# Reshaping a nanobody against the toxin RelE

The starting design is a 126-residue nanobody modelled against the addiction module toxin RelE from an unclassified Bacteroides. Every structure and binding outcome here is computed, and none has been measured in an experiment.

Target sequence: MIRRIIFHKHHFLEFYQNLDSEVQEKIEYVFYIIRNSEIIPSKFFKSLEGAEGLYEIRIQFSNNIFRIFCFFDEDHIVILLHGLQKKSQKLLKKEIIKAAYLRQEYYREKGIKKS

Starting nanobody: QVQLVESGGGLVQAGGSLRLSCAVSGRTFGIDVMGWFRQAPGKEREFVATILWNDGDTLYADSVKGRFTISRDTAKNMVFLQMNSLKIEDTALYYCAVIFLLSLPEPGSGEKRVYWGQGTQVTVSS

This is the structural model for those sequences.
């Protein structure tokens, strides 16, 4: 295992629990690849333009696209923020802004725990 | 084989307290989330509480906030649900769940993402 994936709060879990089992299985496959592959195929994992340091995990199943936002804390720890099913470009921008806010929340709370 | 053993259910008067316990046996490495769900007769199974294994973050259904507390013992792979100020509407079959989402082995191994206990009955009387 090259990378570790962890949750930030319950946001991803709330999204995940409402998905069909086949989509959940595809997400699990992509998570396995992220944890174990030296190079993550770009079809599954891309940086977000205009949001430096944020990434999206892309899941395609049938005609549906799901996006999971994340970032790296340290080199090998992937922090899951939240997910969504394919939406309009306007709603996607809103969800990227939410992801940036959640990353800031993660670091604020990490600093508090150390104090 | 992953197995969950629940205990602590029973009959209690309204306003009373119960403590549910759940232990995971078999595969215990890579636990990501544990939680409690419940199902009353004629209703859908509903979320009660979850706890993240890595940092202990908790989430509660609105109906139980302030009355129920989920906690974990990572050394023993156990989760607990302290239920205080019980109401008649809390009557349900309570299920423990364990989730291996972020640490699943190779796809096609036959390992499941989620395992459920058999449930423990909680009955609140007036």
């Amino acid at each position: 295992m090259i990378r570790r994936i962890i949750f930030h709060k319950h946001h991803f879990l709330e999204f995940y629990q409402n998905l069909d089992s086949e989509v959940q299985e595809k997400i699990e496959y992509v998570f396995y690849i992220i944890r174990n592959s030296e190079i993550i195929p770009s079809k599954f994992f891309k940086s977000l333009e205009g949001a430096e340091g944020l990434y999206e995990i892309r899941i395609q199943f049938s005609n549906n696209i799901f996006r999971i936002f994340c970032f790296f804390d340290e080199d090998h720890i992937v922090i899951l923020l939240h997910g969504l099913q394919k939406k309009s470009q306007k709603l996607l921008k809103k969800e990227i802004i939410k992801a940036a806010y959640l990353r800031q929340e993660y670091y604020r709370e990490k600093g508090i725990k150390k104090s | 084989q992953v197995q969950l053993v629940e205990s602590g259910g029973g009959l209690v008067q309204a306003g009373g307290s119960l403590r549910l316990s759940c232990a995971v046996s078999g595969r215990t490495f890579g636990i990501d989330v544990m939680g409690w769900f419940r199902q009353a007769p004629g209703k859908e199974r509903e979320f009660v509480a979850t706890i993240l294994w890595n940092d202990g973050d908790t989430l509660y259904a609105d109906s139980v906030k302030g009355r129920f507390t989920i906690s974990r013992d990572t050394a023993k792979n156990m989760v607990f649900l302290q239920m205080n100020s019980l109401k008649i509407e809390d009557t349900a079959l309570y299920y423990c769940a364990v989730i291996f989402l972020l640490s699943l082995p190779e796809p096609g191994s036959g390992e499941k993402r989620v395992y459920w206990g058999q449930g423990t009955q909680v009955t609140v009387s007036s």

Numbering runs sequentially along each chain, without an antibody scheme. The nanobody's CDR2 loop covers target Phe7, Lys9, His10 and Glu14, while its Val33, in CDR1, rests on target Phe7 and Leu13. In CDR3, Leu101 and Leu102 lie across a hydrophobic patch that includes target Ile5, Phe7, Tyr16 and Phe31, and the binder's Arg113 pairs with target Glu28.

Each variant mutates the incumbent, the best nanobody so far, and is compared with it.

## Leu52→Thr/Leu101→Thr/Pro105→Val

Q: What verdict would you give Leu52→Thr/Leu101→Thr/Pro105→Val for binding RelE?

A: Very unfavourable; predicted binding drops sharply. Both leucines originally touch target Phe7, and Leu101 also meets target Tyr16, while Pro105 only grazes the surface. The variant cannot be placed reliably, perhaps because small, polar threonines cover those aromatic rings poorly.

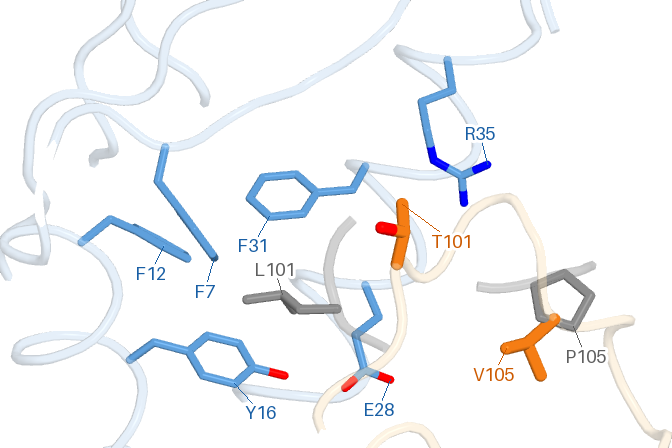
Leu101→Thr/Pro105→Val laid onto the incumbent's pose near target Phe7, Tyr16 and Phe31, with old side chains gray, new ones orange and target residues blue. Each close-up shows one of several predicted models, with close polar atoms joined by dashes; some don't hold up in repeat predictions, and the text doesn't count them.

## Ser103→Ala/Leu104→Pro/Glu106→Arg

Q: In the model, does Ser103→Ala/Leu104→Pro/Glu106→Arg tighten or loosen the complex?

A: It loosens the modelled complex greatly, leaving no dependable pose. In the incumbent, Leu104 makes a backbone hydrogen bond with target Arg35, and Glu106 leans on target Tyr32. Proline may distort this loop, and the new arginine may repel Arg35.

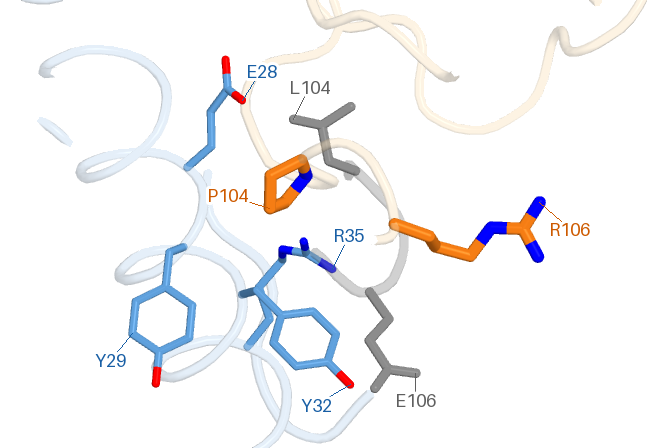
Leu104→Pro/Glu106→Arg overlaid on the incumbent's pose beside target Glu28, Tyr32 and Arg35.

## Asp32→Arg/Ser103→Thr

Q: Could Asp32→Arg/Ser103→Thr boost the nanobody's affinity?

A: No, it is predicted to reduce binding severely. Binder Asp32 only brushes target Phe7, as Ser103 does target Arg35, yet the variant has no convincing placement. Such light contacts do not explain the loss.

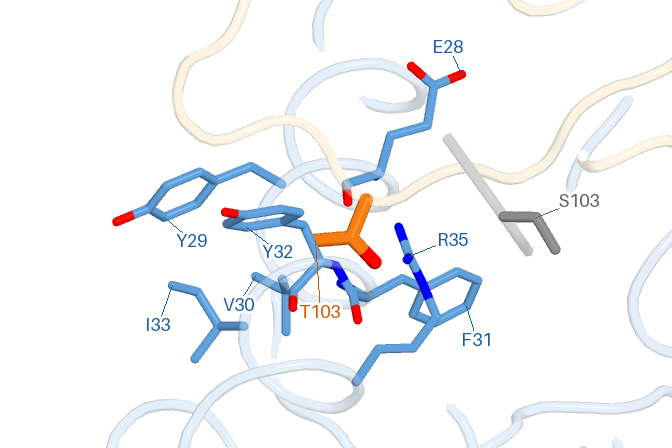
Ser103→Thr superimposed on the incumbent's pose near target Phe31, Tyr32 and Arg35.

## Ile99→Arg/Leu101→Ile

Q: How would you judge Ile99→Arg/Leu101→Ile for binding?

A: Favourable; predicted binding goes up, and this becomes the incumbent. Ile99 has no lasting contact, whereas the longer Arg99 just reaches target Leu13, Tyr16 and Gln17. Ile101 stays against target Tyr16 but leaves Phe7, and binder Arg113 loses its hydrogen bond to Tyr16. Arginine's reach may help, though the contacts offer no clear explanation.

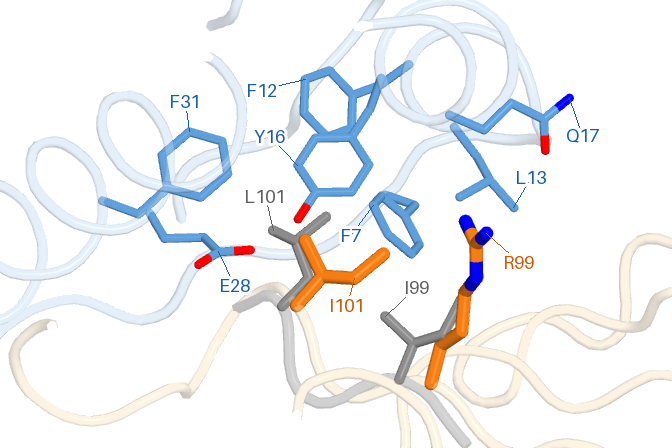
Ile99→Arg/Leu101→Ile with target Phe7, Leu13, Tyr16 and Gln17.

## Asp57→Leu/Arg113→Asn

Q: Does Asp57→Leu/Arg113→Asn tighten or loosen the modelled complex?

A: It loosens the complex in the model. Leu57 still lies against target Lys9 and His10, but loses aspartate's salt bridge to the first and hydrogen bond to the second. Asn113 trades the salt bridge with target Glu28 for hydrogen bonds to Tyr16, Gln24 and Glu28. These neutral bonds apparently fail to make up the difference.

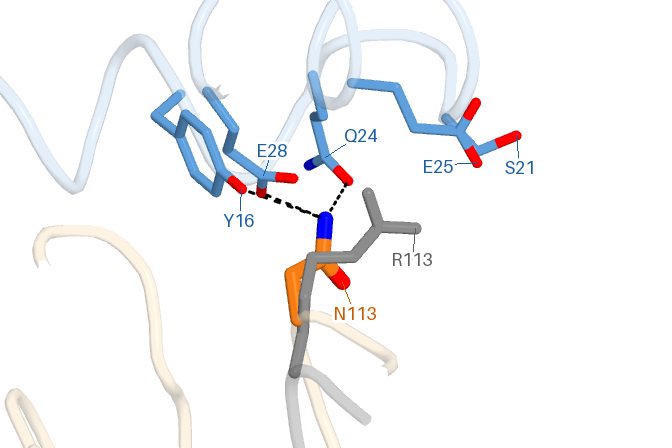
Arg113→Asn among target Tyr16, Gln24 and Glu28.

## Leu52→Val/Thr58→Asn

Q: Could Leu52→Val/Thr58→Asn raise affinity for RelE?

A: Yes, predicted binding improves, and both mutations carry forward. Val52 keeps leucine's contacts with target Phe7, Lys9 and His10, while binder position 58 remains peripheral. Nearby, binder Asp57 gains a hydrogen bond to the backbone of target His10, suggesting that the smaller valine may let CDR2 settle more snugly.

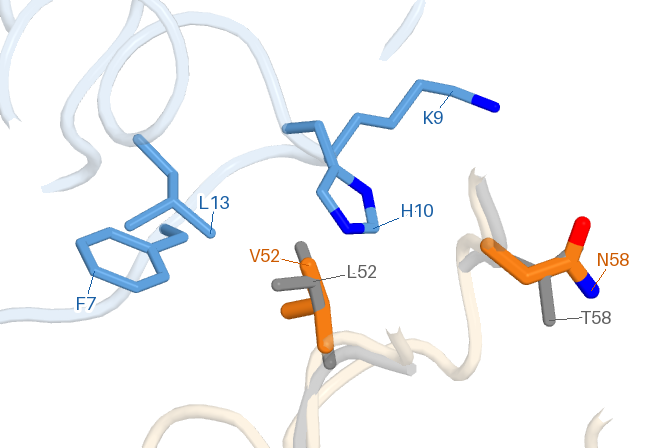
Leu52→Val/Thr58→Asn beside target Phe7, Lys9 and His10.

## Leu104→Asp/Arg113→Asn

Q: What is your verdict on Leu104→Asp/Arg113→Asn?

A: Unfavourable; computed binding goes down. Asp104 retains the backbone hydrogen bond with target Arg35 but gives up leucine's packing against Glu28. Asn113 hydrogen-bonds to target Tyr16 and Glu28, forfeiting salt bridges with Glu25 and Glu28. This second setback involving Asn113 suggests that the acidic patch prefers a positive partner.

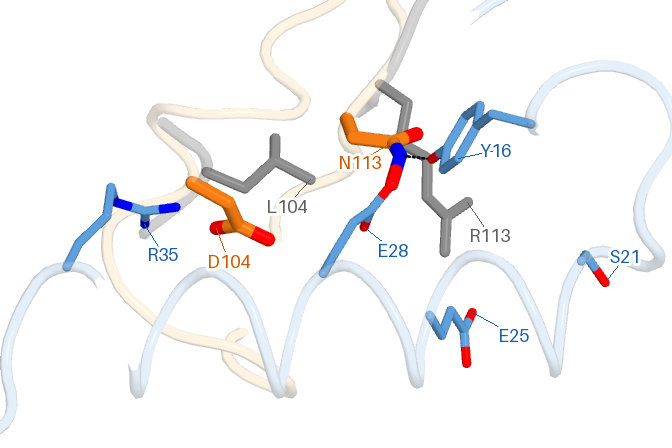
Leu104→Asp/Arg113→Asn with target Tyr16, Glu25, Glu28 and Arg35.

## Asp55→Asn/Leu102→Met/Leu104→Asp

Q: Is the modelled complex tighter or looser with Asp55→Asn/Leu102→Met/Leu104→Asp?

A: It is predicted to be tighter, making this the new incumbent. Asp104 now forms a salt bridge with target Arg35 and rests against Tyr32, replacing leucine's contact with Glu28. Flexible Met102 keeps target Ile5, Phe7 and Phe31 covered, and Asn55 preserves a hydrogen bond to the backbone of target Lys9. The new charge pair plausibly helps, since the previous variant has Asp104 without it, but the three mutations share the credit.

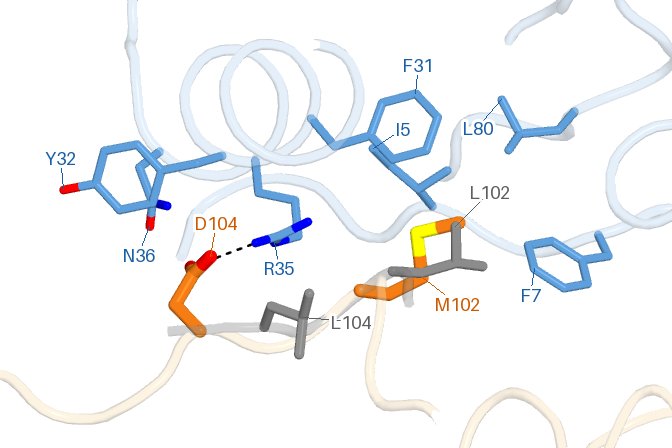
Leu102→Met/Leu104→Asp against target Ile5, Phe7, Phe31, Tyr32 and Arg35.

## Asp57→Ser/Leu59→Ile

Q: Might Asp57→Ser/Leu59→Ile strengthen binding?

A: Yes, binding is expected to rise, and the variant takes over as incumbent. Ser57 stays against target Lys9 and His10 without aspartate's hydrogen bonds to His10. Ile59 touches target His10, Leu13 and Glu14, just as leucine does. A subtle improvement in fit is possible, but the contacts do not account for the gain.

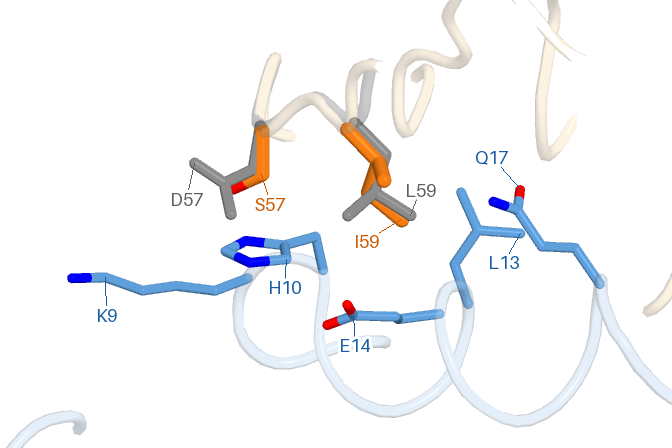
Asp57→Ser/Leu59→Ile alongside target Lys9, His10, Leu13 and Glu14.

## Ile101→Leu/Met102→Leu/Asp104→Leu

Q: How would you rate Ile101→Leu/Met102→Leu/Asp104→Leu for binding?

A: Unfavourable; predicted binding falls. Restoring the original leucines adds packing, with Leu101 reaching target Phe7 and Glu28, and Leu102 reaching target Ile6. However, Leu104 cannot form the salt bridge with target Arg35, which may be worth more than the extra contact.

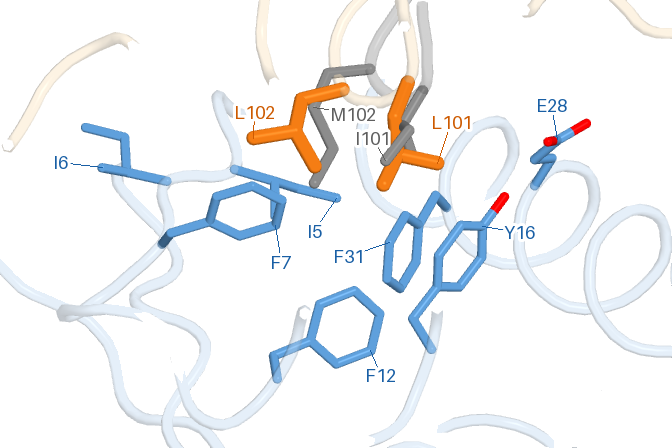
Ile101→Leu/Met102→Leu with target Ile6, Phe7, Tyr16 and Phe31.

## Thr50→Ser/Ser57→Asn/Ile101→Gln

Q: In the model, does Thr50→Ser/Ser57→Asn/Ile101→Gln tighten or loosen the complex?

A: It loosens the predicted complex drastically, and no trustworthy pose emerges. The incumbent's Thr50 hydrogen-bonds to target Gln17, its Ser57 meets Lys9 and His10, and its Ile101 touches Tyr16 and Phe31. A polar glutamine against those two aromatic rings is one likely cost.

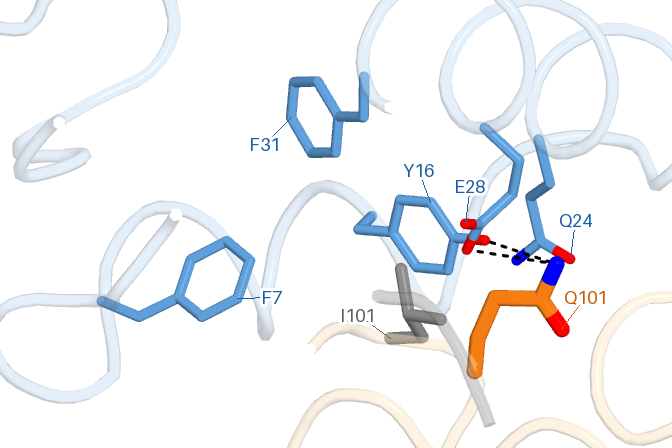
Ile101→Gln near target Phe7, Tyr16 and Phe31.

## Val33→Leu/Arg99→Ile

Q: Could Val33→Leu/Arg99→Ile boost affinity?

A: No, computed binding is far weaker. Leu33 adds target Phe7 to valine's contact with Leu13, but Ile99 loses the hold that arginine now has on target Tyr16. Binder Val52 also leaves target His10, and Asn55 loses its bond to the target's Lys9 backbone. Extra bulk at binder position 33 may be nudging CDR2 aside.

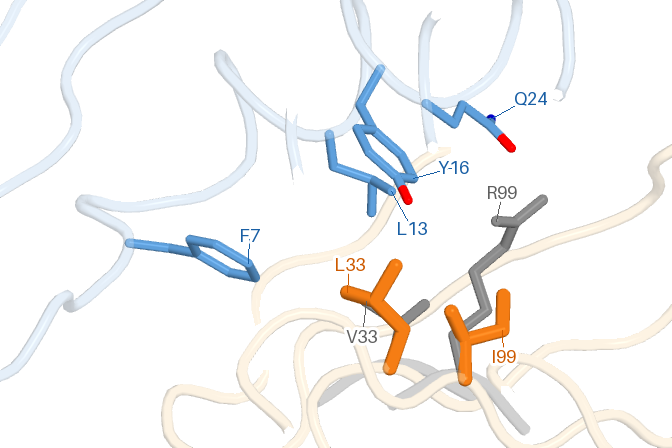
Val33→Leu/Arg99→Ile beside target Phe7, Leu13 and Tyr16.

## Ser57→Leu/Ile59→Leu

Q: What verdict would you give Ser57→Leu/Ile59→Leu?

A: Strongly unfavourable; predicted binding falls steeply. Leu59 keeps the same partners, but binder Leu57 and Val52 both lose target His10, and Asn55 loses its hydrogen bonds to the target backbone at Phe7 and Lys9. A new salt bridge from binder Arg99 to target Glu28 does not rescue it. Leu57, present in an earlier loss too, may fit this spot poorly.

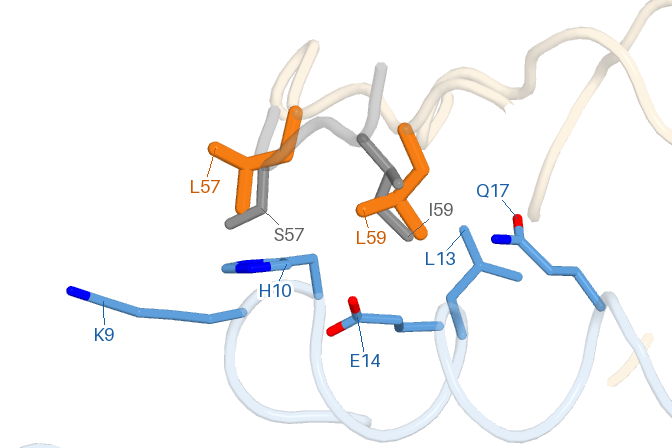
Ser57→Leu/Ile59→Leu with target Lys9, His10, Leu13 and Glu14.

## Asn58→Tyr/Ile59→Arg/Ile101→Lys

Q: Does Asn58→Tyr/Ile59→Arg/Ile101→Lys make the complex tighter or looser?

A: Much looser in the model, with no reliable arrangement. Binder Asn58 hardly meets RelE, but Ile59 covers target Leu13 and Ile101 covers target Tyr16 and Phe31. Placing charges against these hydrophobic surfaces probably carries a heavy cost in shedding water.

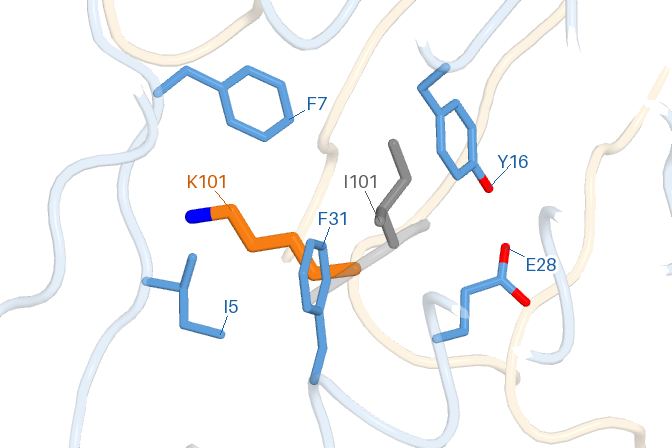
Ile101→Lys laid onto the incumbent's pose near target Phe7, Tyr16 and Phe31.

## Val52→Glu/Asn58→Thr/Asp104→Gly

Q: Might Val52→Glu/Asn58→Thr/Asp104→Gly improve affinity?

A: No, a large loss of binding is predicted, and the pose is uncertain. Glutamate would bring a charge to where Val52 nestles against target Phe7, His10 and Leu13. Glycine removes the side chain that pairs with target Arg35. Either could be responsible.

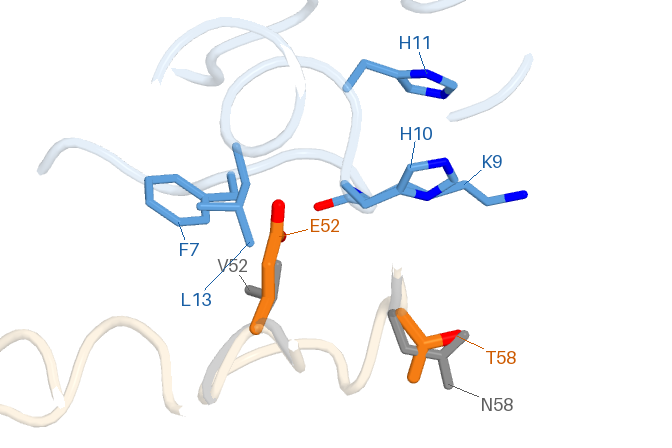
Val52→Glu/Asn58→Thr overlaid on the incumbent's pose beside target Phe7, His10 and Leu13.

## Ser57→Arg/Ile59→Val/Ser103→Gly

Q: How would you judge Ser57→Arg/Ile59→Val/Ser103→Gly?

A: Highly unfavourable; computed binding plunges, with no credible placement. Ser57 sits against target Lys9 and His10, where arginine could bring crowding and repulsion. Valine may also thin the packing against target Leu13, and glycine may slacken CDR3.

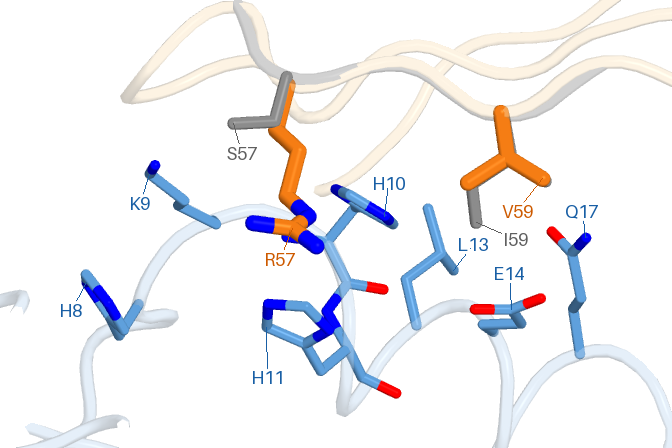
Ser57→Arg/Ile59→Val superimposed on the incumbent's pose near target Lys9, His10 and Leu13.

## Ile59→Ala/Asp104→Ser/Arg113→Tyr

Q: Does Ile59→Ala/Asp104→Ser/Arg113→Tyr tighten or loosen the modelled complex?

A: It loosens it severely in the model, leaving the pose unresolved. Alanine removes most of the side chain touching target His10, Leu13 and Glu14, while the other mutations remove the charges paired with target Arg35 and Glu28. The combined loss probably undermines both CDR2 and CDR3.

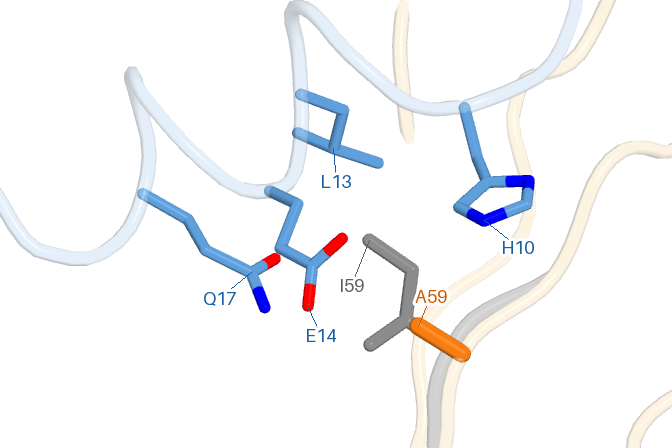
Ile59→Ala laid onto the incumbent's pose beside target His10, Leu13 and Glu14.

## The final design and what RelE wants

The best design is the incumbent established by Asp57→Ser/Leu59→Ile. Altogether it carries Leu52→Val/Asp55→Asn/Asp57→Ser/Thr58→Asn/Leu59→Ile in CDR2 and Ile99→Arg/Leu101→Ile/Leu102→Met/Leu104→Asp in CDR3. Its predicted binding is far better than the starting design's, and its interface is modelled with confidence.

Final nanobody: QVQLVESGGGLVQAGGSLRLSCAVSGRTFGIDVMGWFRQAPGKEREFVATIVWNNGSNIYADSVKGRFTISRDTAKNMVFLQMNSLKIEDTALYYCAVRFIMSDPEPGSGEKRVYWGQGTQVTVSS

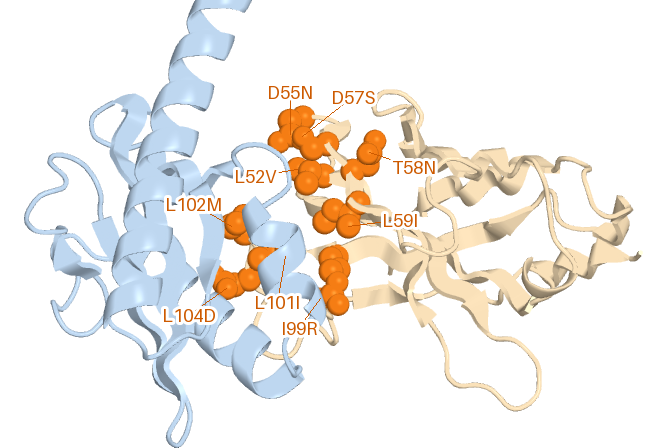
The whole final complex, with the target pale blue, the binder pale orange and side chains that differ from the start as orange spheres.

Because every variant combines mutations, preferences at single positions are inferences. The predictions favour a hydrophobic centre, with binder Val33, Val52 and Ile59 around target Leu13, and binder Ile101 and Met102 over target Ile5, Phe7, Tyr16 and Phe31. Beside it they favour compact polar side chains: Ser57 against target Lys9 and His10, Asn55 bonding to the target backbone, and Thr50 bonding to target Gln17. They also favour matched charges, with Asp104 facing target Arg35 and Arg113 facing target Glu28, plus a long Arg99 that reaches target Tyr16.

On the binder, the predictions argue against polar or charged residues at 52 and 101, leucine or arginine at 57, a shortened or charged side chain at 59, and losing the arginine at 113. Ser103 also merits caution, since every variant that changes it lacks a reliable pose. Added contacts alone are a poor guide, as several variants gain them and still fall behind in predicted binding.